# Substitutions in a helical minibinder against a DUF4625 protein

A strand-borne tryptophan is the most distinctive residue of the site examined on the DUF4625 domain-containing protein from Sphingobacterium. The site also includes polar strand residues, a histidine cluster and a largely hydrophobic N-terminal helix.

Target sequence: MRTLTKYAIAALMLSTVTGCKKDKENIDTEKPQIDISWGSAFPKQCSEVKRGTSFTFRARLSDNVALGSYSLNVHHNFDHHSHSTEVEECPLDPVKTPVAPFVYVKTVNISGQPRQYDAQLDIEVPATVDPGNYHFMIQVTDQSGWSLQKGISIRIVE

Starting sequence of the 84-residue minibinder: SLLEEKLEELKKFQDRKQNPQEAIQEAKDYKGYASDDDEEYMEAYRLNMRILNGHLAKANRQIATTKIQITLVKMAIYILFYAD

Modelled complex:
């Protein structure tokens, strides 16, 4: 008879699966959020910024557990392309070929694992860049590895 | 049951893995708008990619560990009910 032996073997196998219950983690299944409707947020959809000036990016970021990082990417939309996270609700300039397009990227680690973070960055727009339609992309990533991206259509003007 | 719990955990890790994979691809797509000579751009890009690849590697480790645990649970079930 192997009843006691098979219980001992099964218990050994299961002990490696269950481990210490104190170390059991809840699995985060929720993406972080980007609030650009916050009253201090900028840019907003269809915002204009003048080349040769600076503006302050602001957005409110949140997560159900802990924020990790965010990244900004600004690139032209002179060919009227779209991304899966973009909403086209702004007037578009005629299609054109870029000569000196504005490109901006920034990646920031968020310290302290907060559940809410008011992102703020000063962004300089050189006087020499092509005016026109641009995408302002915001990506936020939580500590678990979930990300959310939100795209904002902006125009750089003379 | 324990098996159902581990199968559910596997699904959650597999779903999460897709998210950093998509974000990595989007970051690569945006890179095409920048000059390779732009060191400030490349520094920010490399940091973002390091963060995202770290999350992908963590997800892959969690998936691999959970698959092993599922195998052990299935073997325990077989031993308890079918082996003599």
């Amino acid at each position: 008879m192997r009843t006691l032996t098979k219980y001992a073997i099964a218990a050994l196998m299961l002990s490696t699966v269950t481990g210490c219950k104190k170390d059991k983690e809840n699995i985060d299944t929720e993406k972080p959020q980007i609030d650009i409707s916050w009253g201090s947020a900028f840019p907003k959809q269809c915002s204009e910024v003048k080349r040769g000036t600076s503006f302050t990016f602001r957005a409110r970021l949140s997560d159900n557990v802990a924020l990790g990082s965010y990244s900004l990417n600004v690139h032209h939309n002179f060919d009227h392309h779209s991304h899966s996270t973009e909403v086209e609700e702004c007037p578009l300039d005629p299609v054109k070929t870029p000569v000196a397009p504005f490109v901006y990227v920034k990646t920031v680690n968020i310290s302290g694992q907060p559940r809410q973070y008011d992102a703020q960055l000063d962004i300089e727009v050189p006087a020499t860049v092509d005016p026109g339609n641009y995408h302002f992309m915001i990506q936020v990533t939580d500590q678990s590895g979930w990300s959310l991206q939100k795209g904002i259509s902006i125009r750089i003007v003379e | 049951s324990l098996l159902e719990e581990k199968l559910e955990e596997l699904k959650k890790f597999q779903d999460r893995k897709q998210n950093p994979q998509e974000a990595i691809q989007e970051a690569k797509d945006y890179k095409g708008y920048a000059s390779d000579d732009d060191e400030e751009y490349m520094e920010a890009y490399r940091l973002n990619m390091r963060i995202l690849n770290g999350h992908l590697a963590k997800a892959n480790r969690q998936i691999a560990t959970t698959k092993i645990q599922i195998t052990l649970v299935k073997m325990a079930i077989y031993i308890l009910f079918y082996a003599d």

All structures and binding effects described here came from computation rather than experiment. Each variant was compared with the parent sequence, meaning the best design up to that point, and only improvements were carried forward.

## 1. Leu2 to Trp

Changing Leu2 to Trp, at the start of binder helix 1, was predicted to be harmless. Leucine lay against target Val17 and Thr18, whereas tryptophan kept only Val17, and binder Lys6 lost contact with that valine. The larger ring offered no advantage, and leucine stayed.

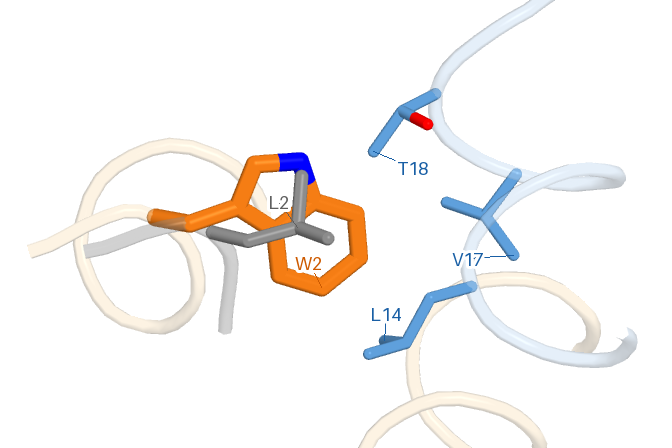
Binder Leu2 to Trp is shown with the old side chain in gray, the new one in orange, and target Leu14, Val17 and Thr18 in blue. In every panel, a dashed line is a polar contact in that particular model; the discussion ignores those that don't recur across predictions.

## 2. Leu47 to Ser

Leu47 to Ser, in binder helix 2, was computed to be unfavorable. Leucine rested on target Thr107, which serine hardly reached, and binder Ala44 lost its contact with target Lys106. A small polar side chain probably covered this strand less well.

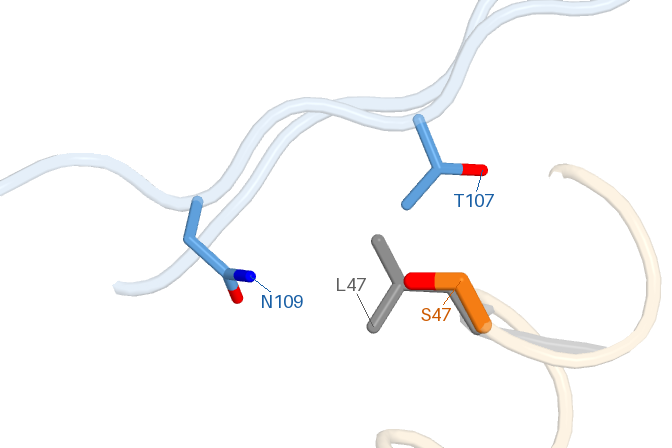
Binder Leu47 to Ser is shown beside target Thr107 and Asn109.

## 3. Arg16 to Ser

The helix 1 substitution Arg16 to Ser was predicted to be severely damaging. Arginine hydrogen-bonded to the backbone of target Ser144 and lay against both Ser144 and Trp146. Serine retained only the tryptophan contact, and a hydrogen bond from binder Tyr33 to target His81 also disappeared. Arginine's length probably let it cover the ring while reaching the adjacent loop.

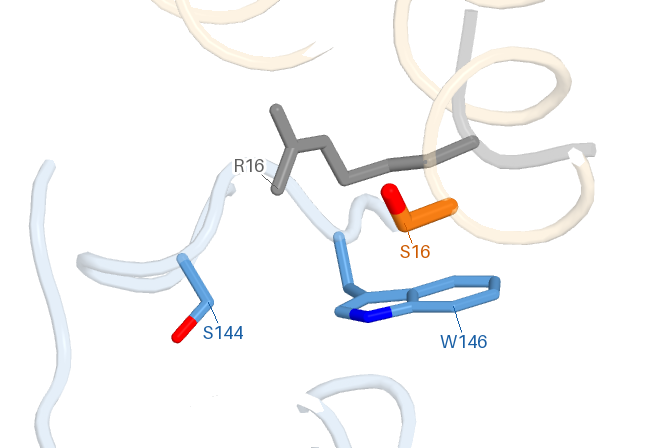
Binder Arg16 to Ser is shown with target Ser144 and Trp146.

## 4. Tyr30 to Glu and Leu52 to Phe

Together, Tyr30 to Glu in helix 1 and Leu52 to Phe in helix 2 were predicted to be harmful. Tyrosine contacted target Asn73, His75, His83 and Met137 and hydrogen-bonded to Gln149. Glutamate reached only Asn73, with a hydrogen bond, and His75. Phenylalanine settled against target Gln139, which leucine had merely grazed, while binder Asn48 lost its hydrogen bond to that residue. Removing the ring at position 30 was a plausible cause, but the substitutions were not tested separately.

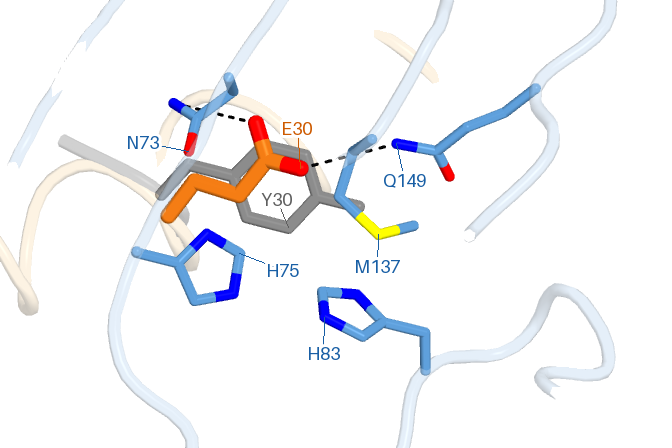
Binder Tyr30 to Glu is shown among target Asn73, His75, His83, Met137 and Gln149.

## 5. Glu26 to Asn

Glu26 to Asn, in helix 1, was predicted to be advantageous and entered the parent sequence. Glutamate had hydrogen-bonded to target Gln149, which asparagine only brushed. Elsewhere, binder Glu5 gained a salt bridge with target Lys24. The local contacts did not explain the improvement, although a neutral amide may have been less costly than a charge to shield from water.

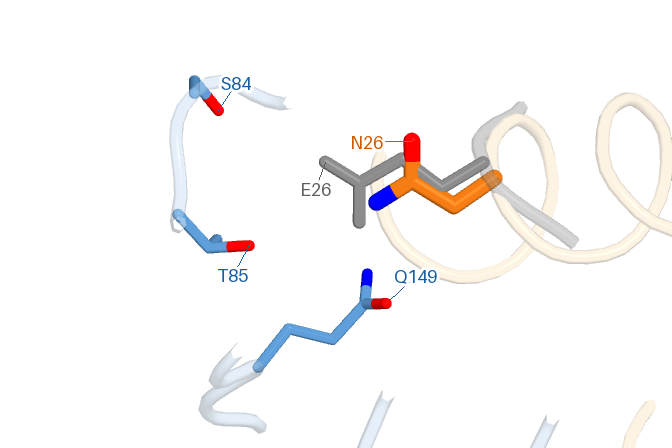
Binder Glu26 to Asn is shown near target Ser84, Thr85 and Gln149.

## 6. Asn48 to Leu

Changing Asn48 to Leu in helix 2 was computed to be strongly unfavorable. Asparagine sat against target Thr107 and hydrogen-bonded to Gln139. The variant could not be placed reliably on the target, so its contacts were unknown. Leucine is similar in size but has no hydrogen-bonding side chain, which suggested that this polar patch needed a polar partner.

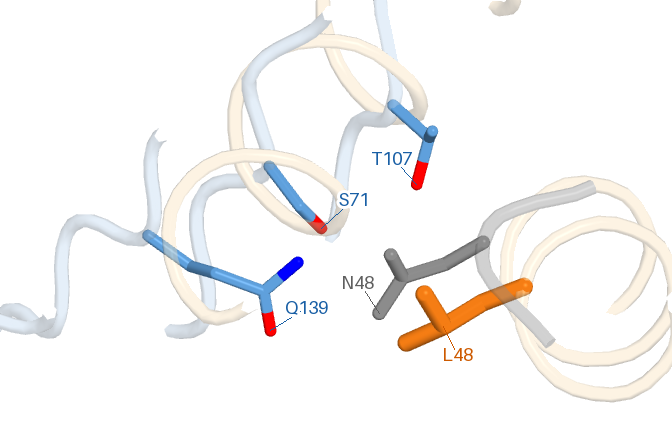
Binder Asn48 to Leu is shown with target Ser71, Thr107 and Gln139, with the variant superimposed on the earlier design's pose.

## 7. Ala44 to Gln

Ala44 to Gln, in helix 2, was predicted to be tolerated. Both residues contacted target Val105 and Lys106 and hydrogen-bonded through their own backbone to Thr107. Glutamine added a bond to the Thr107 backbone, perhaps offset by the cost of fixing a flexible side chain in place. Alanine was retained.

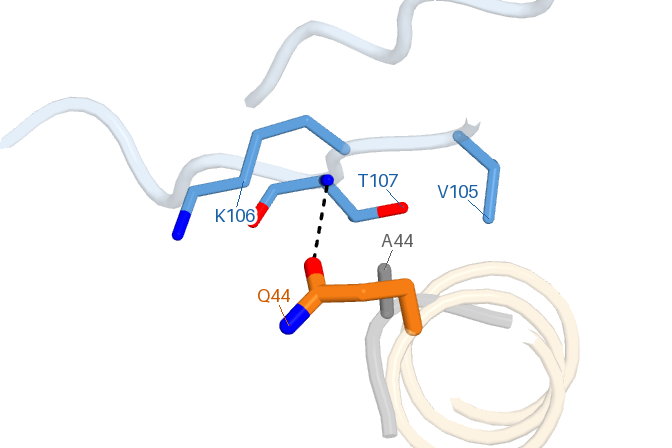
Binder Ala44 to Gln is shown along target Val105, Lys106 and Thr107.

## 8. Asn19 to Tyr and Asn48 to Gln

The pairing of Asn19 to Tyr in helix 1 with Asn48 to Gln in helix 2 was predicted to be harmless, and neither was adopted. Asn19 had contacted target Trp146 and hydrogen-bonded to the Ser147 backbone, whereas tyrosine lay along Ser147, Leu148 and Gln149. Gln48 exchanged the bond to target Gln139 for bonds to Thr107 and the backbones of Leu72 and Lys106, and touched Ser71 and Val105.

Binder Arg16 and Glu22 gained hydrogen bonds, while Lys12 lost its packing and Glu5 its salt bridge. The contrast with leucine was consistent with a need for polarity at position 48, though the tyrosine could have masked a cost.

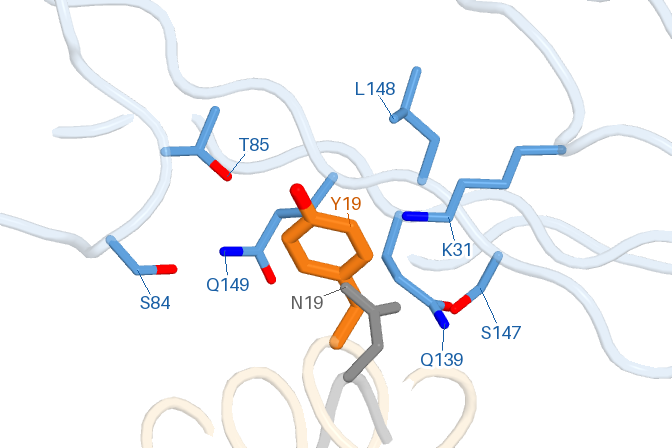
Binder Asn19 to Tyr is shown near target Ser147, Leu148 and Gln149, with the old binder superimposed on the new pose.

## 9. Glu9 to Asp

Shortening Glu9 to Asp in helix 1 was computed to be neutral. Both acids touched target Ile27, so the extra reach of glutamate appeared unnecessary.

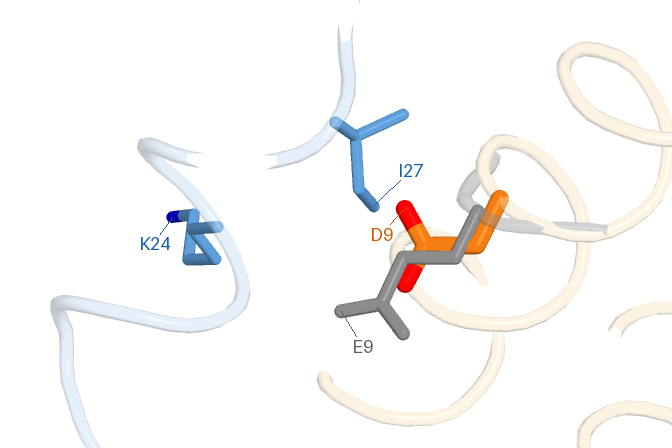
Binder Glu9 to Asp is shown with target Lys24 and Ile27.

## 10. Glu9 to Phe

At the same position, Glu9 to Phe was predicted to be tolerated. The ring kept the contact with target Ile27. Elsewhere, binder Arg16, Leu52 and His55 gained contacts, while Leu2 and Lys12 lost some. Position 9 seemed largely indifferent to charge and size, and glutamate remained.

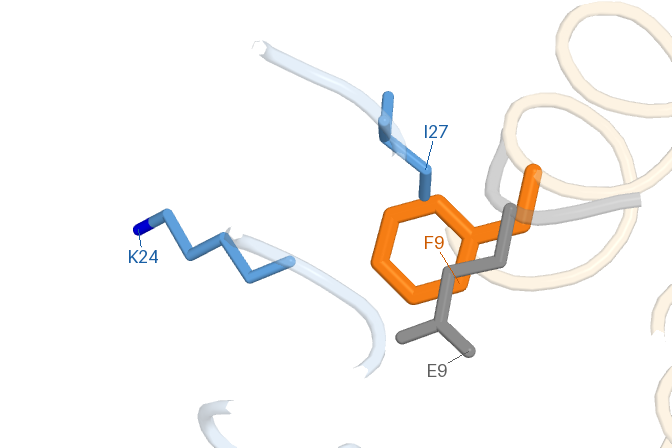
Binder Glu9 to Phe is shown beside target Lys24 and Ile27.

## 11. Val73 to Trp

Enlarging Val73 to Trp in helix 2 was predicted to be harmless. Valine touched Val17 on the target's N-terminal helix, and tryptophan reached Leu14 as well. Binder Leu72 lost its own contact with Val17, however, so the bulk may simply have redistributed the packing.

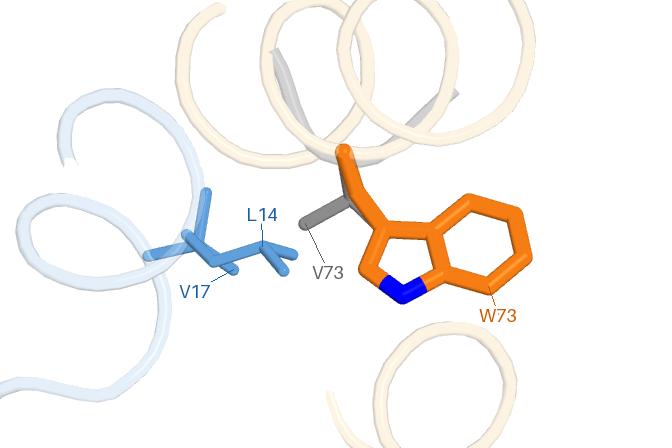
Binder Val73 to Trp is shown against target Leu14 and Val17.

## 12. Lys12 to Thr

Lys12 to Thr, in helix 1, was predicted to be helpful and joined Asn26 in the parent sequence. Lysine had leaned on target Ile27 and Thr29, but threonine made only glancing contact with that loop. Binder Asp15 now met target Trp146, and binder Lys58 hydrogen-bonded to the target Ser144 backbone. The salt bridge from binder Glu5 was lost, as was the packing of binder Asn19 against target Ser147. The shorter side chain may have let its neighbors settle better around the tryptophan.

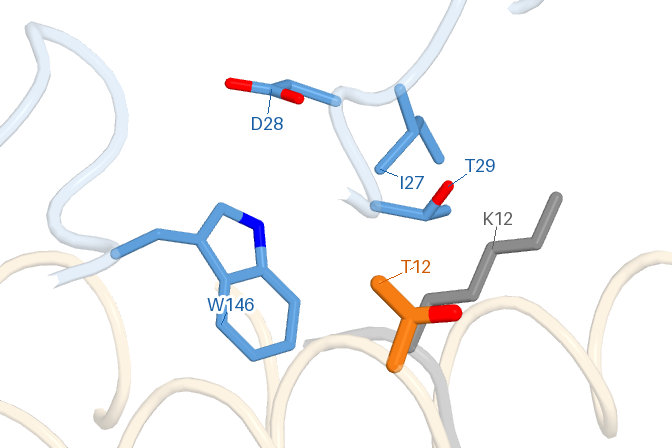
Binder Lys12 to Thr is shown with target Ile27, Asp28, Thr29 and Trp146.

## 13. Thr12 to Lys and Tyr30 to His

Combining Thr12 to Lys with Tyr30 to His, both in helix 1, was predicted to be highly damaging. Lysine regained target Ile27 and Thr29, while binder Asp15 left Trp146. Histidine kept most of the tyrosine's partners but lost target Gln149, and binder Tyr33 lost its bond to target His81. The reversion undid an earlier gain, yet the larger size of this decline suggested that the smaller, more polar ring also contributed. Thr12 and Tyr30 were retained.

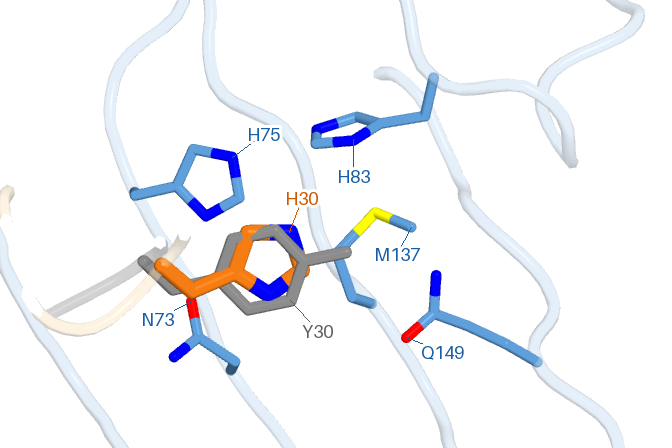
Binder Tyr30 to His is shown among target Asn73, His75, His83, Met137 and Gln149.

## 14. Leu80 to Tyr

Near the end of helix 2, Leu80 to Tyr was computed to be neutral. Leucine contacted target Tyr7 and Ala10, and its backbone hydrogen-bonded to target Lys6. Tyrosine kept only Tyr7. Distant gains may have compensated, as binder Glu5 paired with target Lys24 and binder Asn26 bonded to target Gln149.

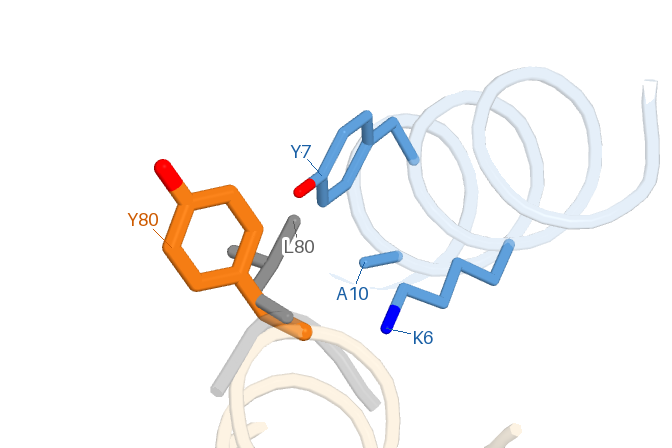
Binder Leu80 to Tyr is shown beside target Lys6, Tyr7 and Ala10.

## 15. Pro20 to Thr and His55 to Asn

Pro20 to Thr in helix 1 and His55 to Asn in helix 2 were jointly computed to be favorable, and both entered the parent sequence. Proline scarcely reached target Gly145, whereas threonine hydrogen-bonded to its backbone. Asn55 touched the same glycine, as histidine had. Binder Asn19 gained a bond to target Ser147, binder Thr12 met target Thr29, and binder Asn26 replaced Tyr30 as the hydrogen-bond partner of target Gln149.

Proline cannot donate a hydrogen bond and constrains a helix, so its replacement was a plausible source of the gain. Neither substitution was tested alone, however.

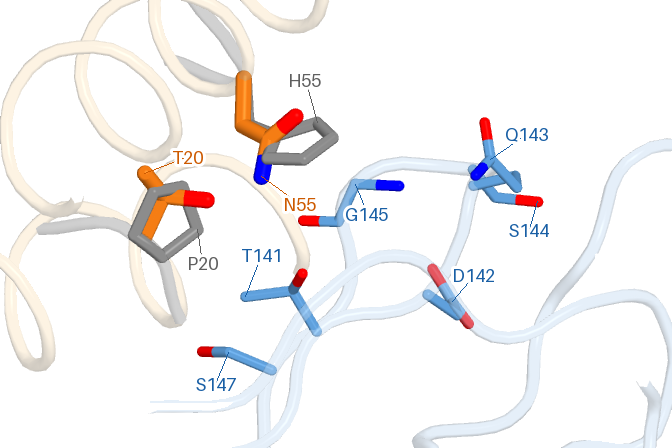
Binder Pro20 to Thr and His55 to Asn are shown around target Thr141, Gln143, Ser144, Gly145 and Ser147.

## 16. Tyr30 to Phe

Tyr30 to Phe, in helix 1, was predicted to be tolerated. Both rings nestled against target Asn73, His75, His83 and Met137. Tyrosine no longer bonded to Gln149 in this parent sequence, and its hydroxyl appeared dispensable. Alongside the glutamate and histidine variants, this suggested that the six-membered ring was the useful feature.

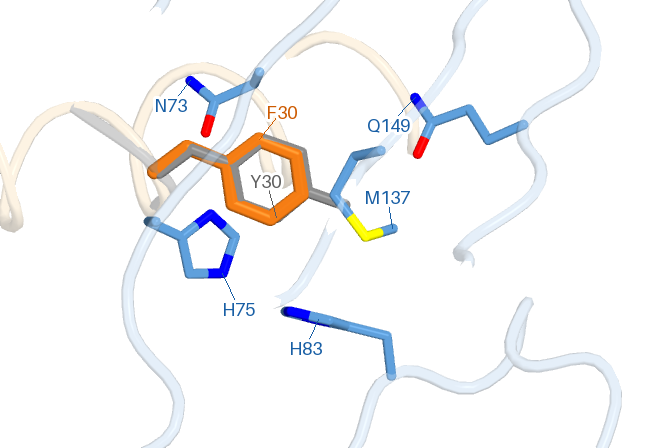
Binder Tyr30 to Phe is shown with target Asn73, His75, His83, Met137 and Gln149.

## 17. Ala76 to Ile

The helix 2 substitution Ala76 to Ile was predicted to be harmless, but was not kept. Alanine fitted against target Ala10, Met13 and Leu14, and isoleucine retained Met13 and Leu14. Binder Tyr30 regained its bond to target Gln149, while binder Lys6 left target Val17. Added bulk along the target's N-terminal helix again appeared to bring no benefit.

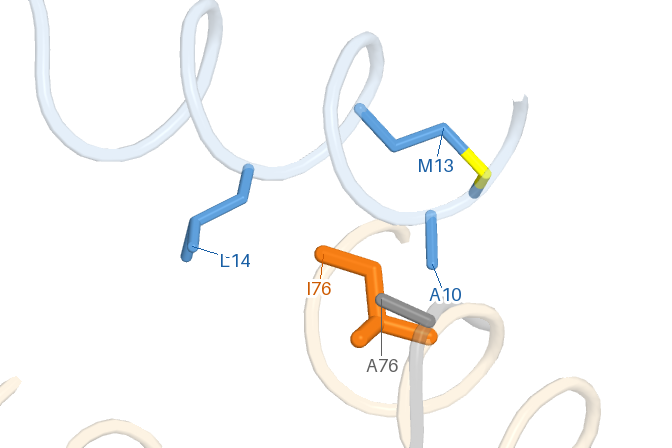
Binder Ala76 to Ile is shown against target Ala10, Met13 and Leu14.

## The final design and the target's preferences

The best design was variant 15, which carried Lys12 to Thr, Pro20 to Thr, Glu26 to Asn and His55 to Asn. It was predicted to be far better than the starting sequence, and its interface was modelled with confidence.

Final sequence: SLLEEKLEELKTFQDRKQNTQEAIQNAKDYKGYASDDDEEYMEAYRLNMRILNGNLAKANRQIATTKIQITLVKMAIYILFYAD

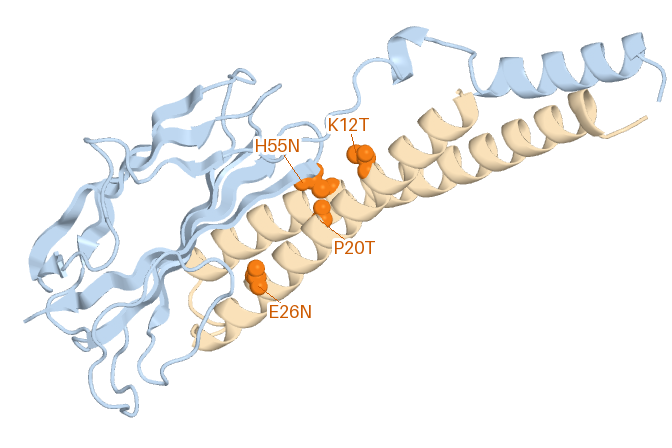
The final complex is shown with the target in pale blue, the binder in pale orange and the side chains that differ from the start as orange spheres.

Around target Trp146 and its neighboring loop, the predictions favored a long hydrogen-bond donor, arginine, at binder position 16. They also favored compact, neutral polar residues: threonine at 12, asparagine at 26, and Thr20 with Asn55 as a pair. Across the target's strands, the preferred binder had leucine at 47, a side-chain amide at 48 and, on less direct evidence, tyrosine or phenylalanine at 30 against the histidine cluster.

Hydrophobic binder residues covered the target's N-terminal helix, but enlarging them at positions 2, 73, 76 or 80 gave no predicted gain, and positions 9 and 44 were similarly permissive. The choices to avoid, according to the predictions, were serine at 16 or 47, leucine at 48, a return to lysine at 12 or glutamate at 26, and probably glutamate or histidine at 30.